# Fitting a minibinder to a DUF2284 domain

How does a small protein cover a greasy surface without stranding the charges around it? This site on a DUF2284 domain-containing protein from Katanobacteria mixes tryptophans, prolines and aliphatic side chains with arginines and acids. A binder has to exclude water from the first group while leaving partners for the second.

Target sequence: MPQSLLKEGRLDIKSIAREVFFRGPVEVVCQPRIIRPLCAAAFYKHSKGCPNLGIKAGCPPRASLFTGVFEPEVYVVAVKFDLAEYVAKKRLEHSNWTQRALENPRHWQGHVRSILREACETRCRVYPDYVSVTNAEAMGVNLTDTLRNVGIILEWPPRKAVYQVSLLAKPKKCPQSG

Starting 77-residue minibinder: GEIFIAKVDDNIYLIYDDEELKIFNAKTGKYLDPPEHIKPLAPFFRGLSKDEKQKAVEHLARRLWENPSYDEILKKN

This is the structural model for those sequences.
């Protein structure tokens, strides 16, 4: 008897293809004029808003930007998740669900973020002065254009694959030393 | 002025037009009110070049799609 019939409603997300990329060094595309919508969106996802550097009274706007906090040698860690495969298998379990219900990020985001976190931790053991930056867009980074600079083209809207991305960067020893 | 459009999903478009951010449902032919976290962002577009406006609309459309609750947010309108 097929395993799927014995475990109704149980898709093993670990069976879905995914790929981890490590790319760099990359020229980070920082576009502060575009980031204002990004800061507002990040605010809704963070109870306290942008990083402390952007909140502290008297801090220069430069101090809340990626290039003001981090050295220029930056690496990309990305996880590609096969969304098309996931949706196809999920449809076998839920033939009456809408496309959006099948592909909803709530089903796979946590799993993919866990893989990304582990990949970043592995790389930071090799680059111990580097930290993982998971909200680079809130710091003014255009991730779409930055990923293009390392050969990763984001699909719009996602149909085949989705990506979760972190930057690995080295904090400046003195961010205000200029 | 010029209209800037990005696809959020099969029938859902994010549009910057007439200094406003709008959501259009192509299946129903209706405009919807944008989500509360998107609506206040329209003023930030005024200072952007045409290329920057298109990039901003595309980015916001992606962030909307990535929100697990975006379809519930849209239903409130």
């Amino acid at each position: 008897m097929p395993q799927s019939l014995l475990k109704e409603g149980r898709l093993d997300i670990k069976s879905i293809a995914r790929e981890v990329f490590f790319r760099g060094p990359v020229e980070v595309v920082c576009q502060p004029r575009i980031i204002r919508p990004l800061c507002a969106a990040a605010f809704y996802k963070h109870s306290k808003g942008c990083p402390n550097l952007g909140i502290k009274a008297g801090c220069p706007p430069r101090a809340s930007l990626f290039t003001g906090v981090f050295e220029p040698e930056v690496y990309v860690v990305a996880v590609k998740f096969d969304l098309a495969e996931y949706v196809a298998k999920k449809r076998l379990e839920h033939s009456n669900w809408t496309q959006r219900a099948l592909e909803n990020p709530r089903h796979w985001q946590g799993h993919v973020r866990s893989i990304l976190r582990e990949a970043c931790e592995t790389r930071c053991r090799v680059y111990p002065d580097y930290v993982s930056v998971t909200n680079a867009e809130a710091m003014g980074v255009n991730l779409t254009d930055t990923l293009r600079n390392v050969g990763i083209i984001l699909e719009w809207p996602p149909r085949k694959a989705v990506y979760q991305v972190s930057l690995l960067a080295k904090p400046k020893k003195c961010p205000q030393s200029g | 002025g010029e209209i800037f459009i990005a696809k959020v999903d099969d029938n859902i478009y994010l549009i910057y037009d007439d200094e406003e951010l709008k959501i259009f449902n192509a299946k129903t032919g209706k405009y919807l009110d944008p989500p509360e976290h998107i609506k206040p962002l329209a003023p930030f577009f005024r200072g952007l070049s045409k290329d920057e406006k298109q990039k901003a609309v595309e980015h916001l459309a992606r962030r909307l799609w990535e929100n697990p609750s975006y379809d519930e947010i849209l239903k409130k309108n």

All structures here are models, and every effect on binding is a computed estimate that no experiment has checked. Each mutant is compared with the parent sequence, the best design so far.

## The second helix and its neighbors

The binder's second helix runs from target Ile34 to a pocket around target Trp108 and Pro158, where binder Trp65 sits.

R62K/E66K, in this helix, leaves predicted binding about the same. Binder Lys62 keeps the arginine's contact with target Trp156 and adds a hydrogen bond to target Thr144. Binder Lys66 trades a backbone hydrogen bond with target Gln109 for contact with Trp156. The exchanges may offset each other.

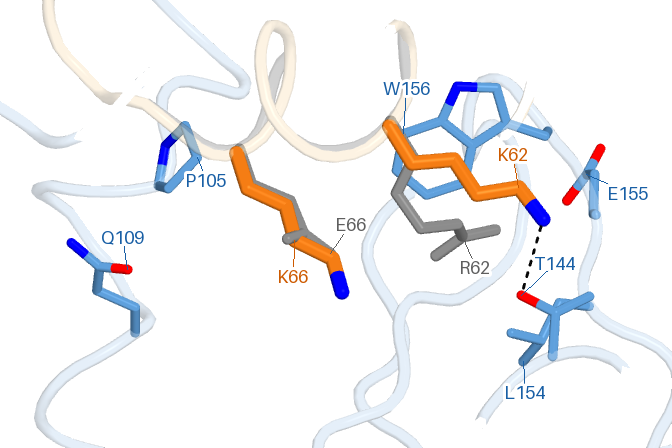
R62K/E66K near target Gln109, Thr144 and Trp156, with old side chains gray, new ones orange and target residues blue. Throughout, dashed lines are the polar contacts of just the one model drawn; some don't hold up in repeat predictions, and the text doesn't count them.

F44Y/W65N/N67R brings a large predicted loss. No reliable binding arrangement emerges, so the new contacts are unknown. In the parent, binder Phe44 rests on target Pro37, Asn67 makes a backbone hydrogen bond to target Arg100, and Trp65 nestles among target Leu83, Glu103, Trp108, Pro158 and Val162. Losing that large ring is the likeliest cause, though it is not tested alone.

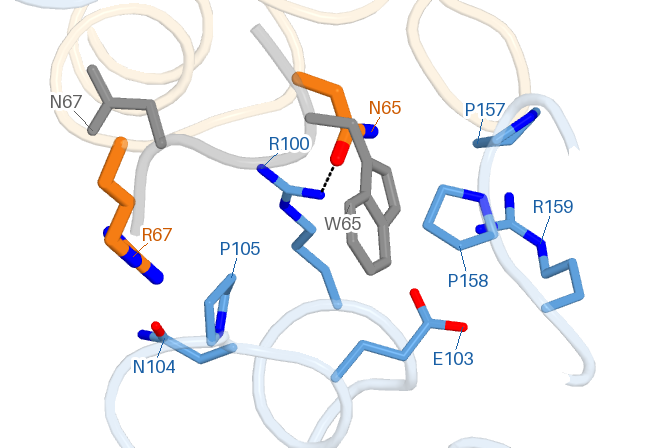
W65N/N67R near target Arg100, Glu103 and Pro158.

R62Y is predicted to bind more weakly. The tyrosine still meets target Trp156 and also reaches Pro158, but binder Asp9 loses its salt bridge to target Arg159, and binder Lys7 ends up near that positive charge. The lysine mutant loses the same bridge without penalty, so a rigid ring may simply fit less well than a flexible chain.

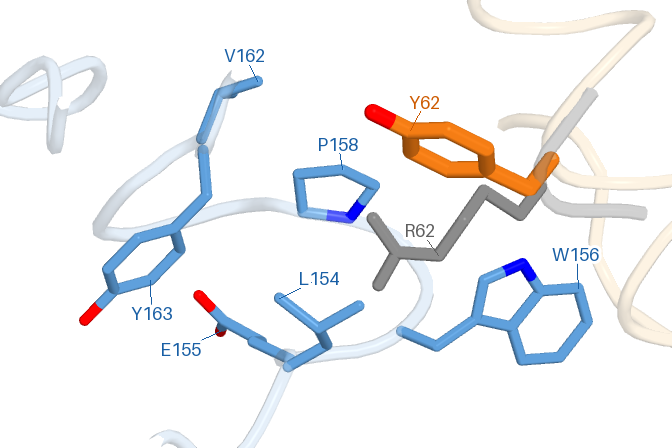
R62Y beside target Trp156 and Pro158.

A6V/L60I/D71N is also disfavored by the calculation. Binder Val6, on the first strand, grazes target Trp156, Ile60 gains contact with target Leu38, and position 71 stays marginal against target Arg100. Binder Arg62 gains a salt bridge to target Glu137, but Asp9 again loses Arg159 as Lys7 approaches it. No single substitution can be blamed.

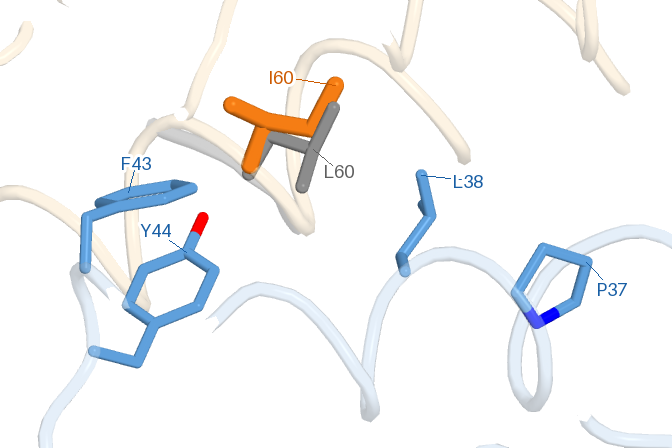
L60I near target Pro37 and Leu38.

F44Y/K55E/W65E is expected to be a weaker binder, and it docks differently. Binder Tyr44 touches target Pro37 and Ala41, while Glu55 lies against target Ile34 without the lysine's salt bridge to target Asp145. Glu65 finds no lasting partner. A carboxylate is a poor replacement for an indole in a largely nonpolar pocket, which again points to Trp65 without isolating it.

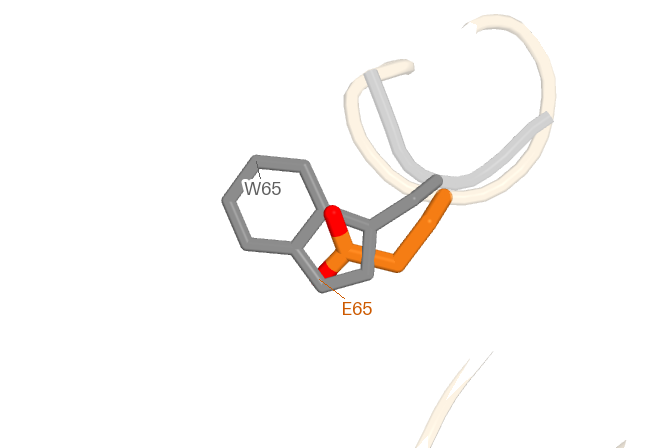
W65E with the old binder laid onto the new pose, and no target residue close enough to draw.

## Around target Pro37 and Pro157

L41M, in the binder's first helix, is predicted to be tolerated, with no clear gain. Methionine keeps the leucine's contact with target Pro37 and extends to target Ala41, while binder Glu66 loses its backbone bond to target Gln109. Either nonpolar chain seems adequate.

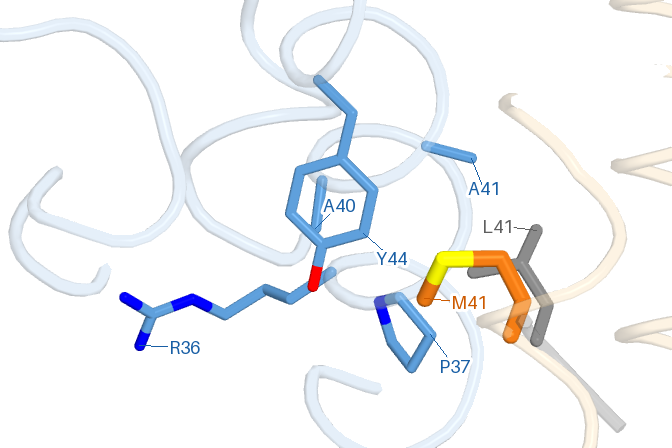
L41M beside target Pro37 and Ala41.

For A61Y, the prediction hardly moves. Where alanine only brushes target Trp156, tyrosine lies against both Trp156 and Pro157. Binder Lys7 loses its own contact with Pro157, so the ring may just take over surface already covered.

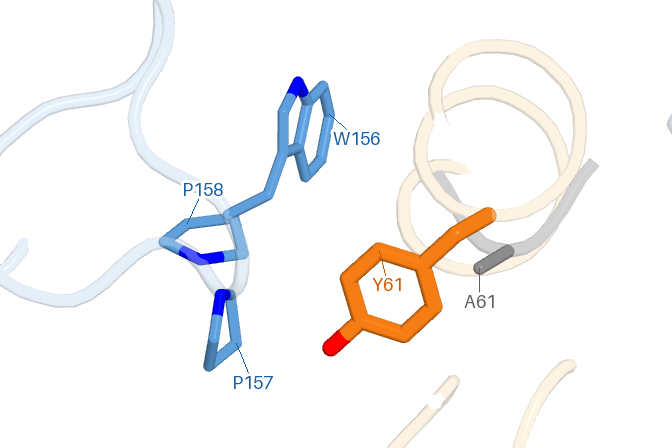
A61Y beside target Trp156 and Pro157.

K7Y/H37F makes little computed difference. Binder Tyr7 preserves the backbone hydrogen bond to target Trp156 and the contact with Pro157, while Phe37 replaces an unengaged histidine and only skims target Ala41. Binder Asp9 gains a salt bridge to target Arg100 as Asp10 loses one to target Arg159.

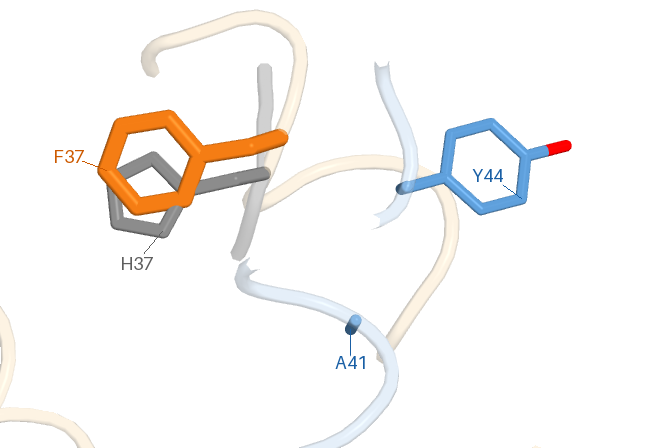
H37F near target Ala41 and Tyr44.

## Target Glu137, Arg33 and Thr144

R63M comes out level with the parent sequence in the calculation. Binder position 63 gives up its salt bridge to target Glu137 and settles against target Leu38, Cys39 and Ala42. Nonpolar contact apparently compensates for the lost ion pair.

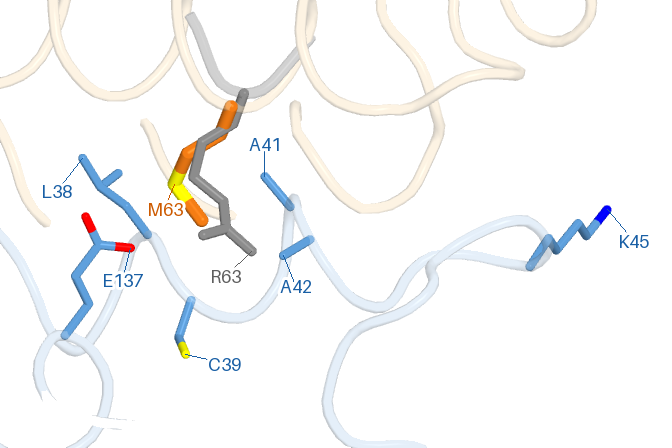
R63M among target Leu38, Cys39, Ala42 and Glu137.

R63K gives a predicted gain and becomes the parent sequence. Lysine forms the same salt bridge to target Glu137 as arginine, so the contacts do not explain the improvement. Perhaps its slimmer chain suits the nonpolar surroundings that accept methionine while still supplying a charge.

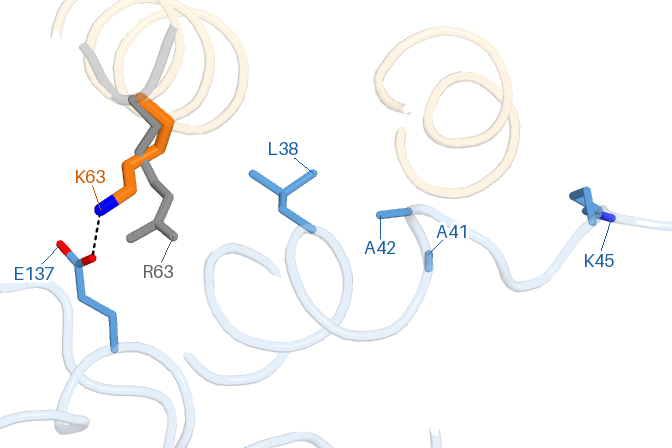
R63K near target Leu38, Ala42 and Glu137.

G47E, in a binder loop, is neutral in the prediction. Both residues hydrogen-bond to target Arg33 through the backbone, and the added carboxylate forms no salt bridge.

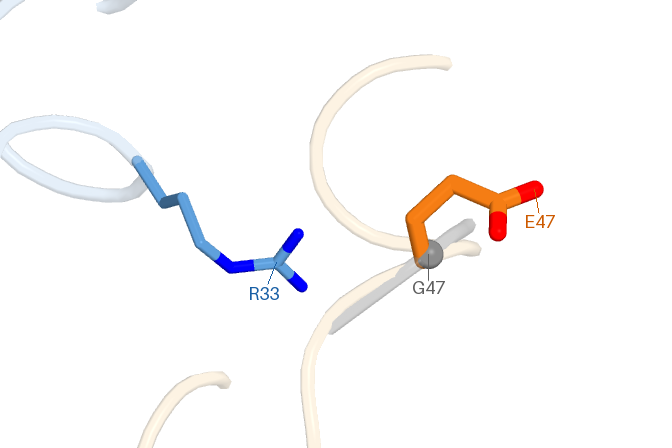
G47E beside target Arg33.

With R62Q, expected binding is essentially unchanged. In the current parent, binder Arg62 hydrogen-bonds to target Thr144 and leans on target Trp156, and glutamine does both. Position 62 seems to suit a flexible polar chain, charged or not.

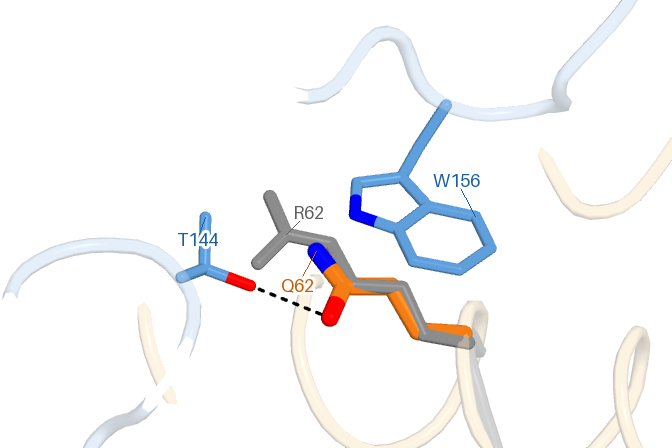
R62Q with target Thr144 and Trp156.

## The face around target Ile34 and Tyr44

H59Q/N67H is predicted to bind more tightly and is carried forward. Binder His59 touches target Ile35, Leu38 and Glu137; glutamine keeps Ile35 and adds a hydrogen bond to target Thr144. In the loop after the second helix, binder His67 gives up the backbone bond to target Arg100 and meets target Phe43 and His46. Binder Lys63 gains contact with Leu38 and Asp71 pairs with Arg100, although Trp65 loses touch with target Leu83 and Val162. Either substitution, or both, could be responsible.

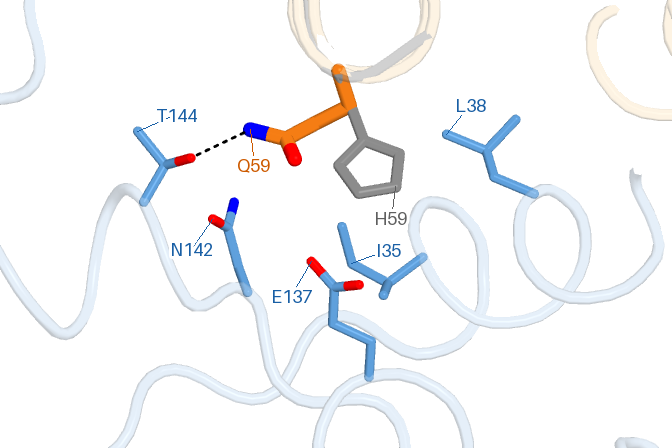
H59Q among target Ile35, Leu38, Glu137 and Thr144.

P40G/F44Y/K55I is favored by the calculation and becomes the new parent sequence. Binder position 40 has no steady partner before or after, and binder Tyr44 stays on target Pro37. Ile55 abandons the salt bridge to target Asp145 but keeps contact with target Ile34, a natural neighbor for a branched hydrocarbon. Binder His37 now reaches target Ala41, and His67 reaches target Tyr44. Credit belongs to the set, but its success suggests that F44Y was not the main problem in the earlier mutants containing it.

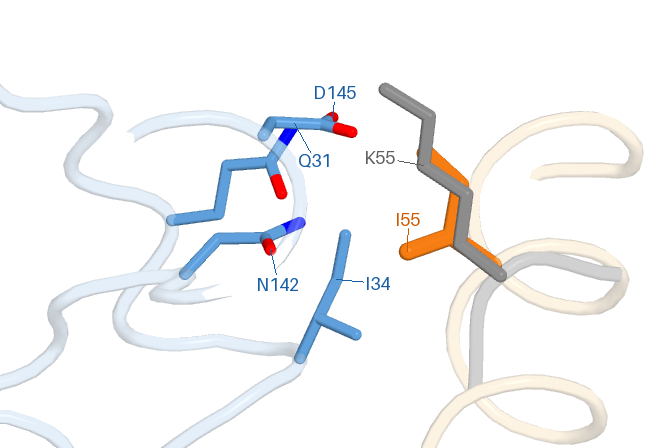
K55I near target Ile34 and Asp145.

## The edges of the interface

V8I yields neither a predicted gain nor a loss. On the binder's first strand, valine lightly touches target Trp156 and Pro157, and isoleucine only Pro157. Binder Asp71 loses a salt bridge to target Arg106 at no evident cost.

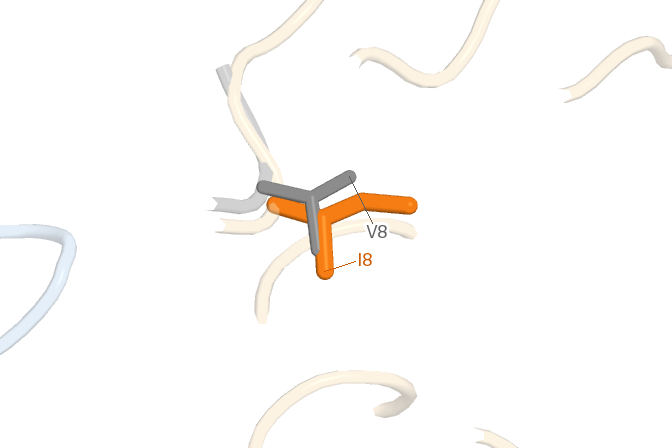
V8I, with no target residue close enough to draw.

D33E/G47E/Y70F is predicted to bind about as well as its parent. Binder position 33 remains unengaged, Glu47 keeps the backbone bond to target Arg33, and Phe70 contacts target Arg100 more lightly than tyrosine. Binder His67 and Pro68 gain backbone hydrogen bonds to the target, while Trp65 loses contact with target Trp156.

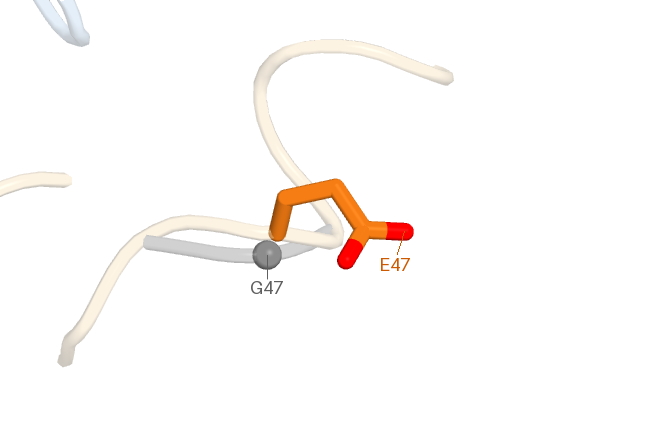
G47E, with no target residue close enough to draw.

## What the site asks of a binder

The best design carries P40G/F44Y/K55I/H59Q/R63K/N67H. It is expected to be a far stronger binder than the starting design, and its interface is modeled with confidence.

Final sequence: GEIFIAKVDDNIYLIYDDEELKIFNAKTGKYLDPPEHIKGLAPYFRGLSKDEKQIAVEQLARKLWEHPSYDEILKKN

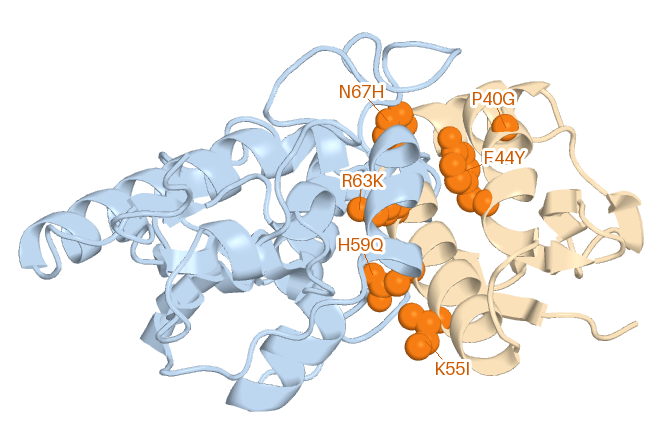
The final complex, with the target pale blue, the binder pale orange and side chains that differ from the start as orange spheres.

The predictions favor keeping binder Trp65 as the apparent anchor among target Trp108, Trp156 and Pro158. They also favor covering target Ile34, Pro37 and Leu38 with nonpolar or aromatic side chains, here binder Ile55, Tyr44, Phe45 and Leu60.

Between these patches, the calculation prefers lysine at binder position 63, facing target Glu137, and accepts arginine, lysine or glutamine at 62. Binder Gln59, bonded to target Thr144, and His67, against target Tyr44, are favored as a pair. Around the rim, the final model matches binder acids with target arginines: Glu52 with Arg33, Asp9 and Asp10 with Arg159, and Asp71 with Arg100 and Arg106.

The predictions argue against tyrosine at binder position 62 and against mutants that put a smaller polar or acidic residue at 65. Extra bulk at binder positions 8, 47 and 61 brings no computed benefit.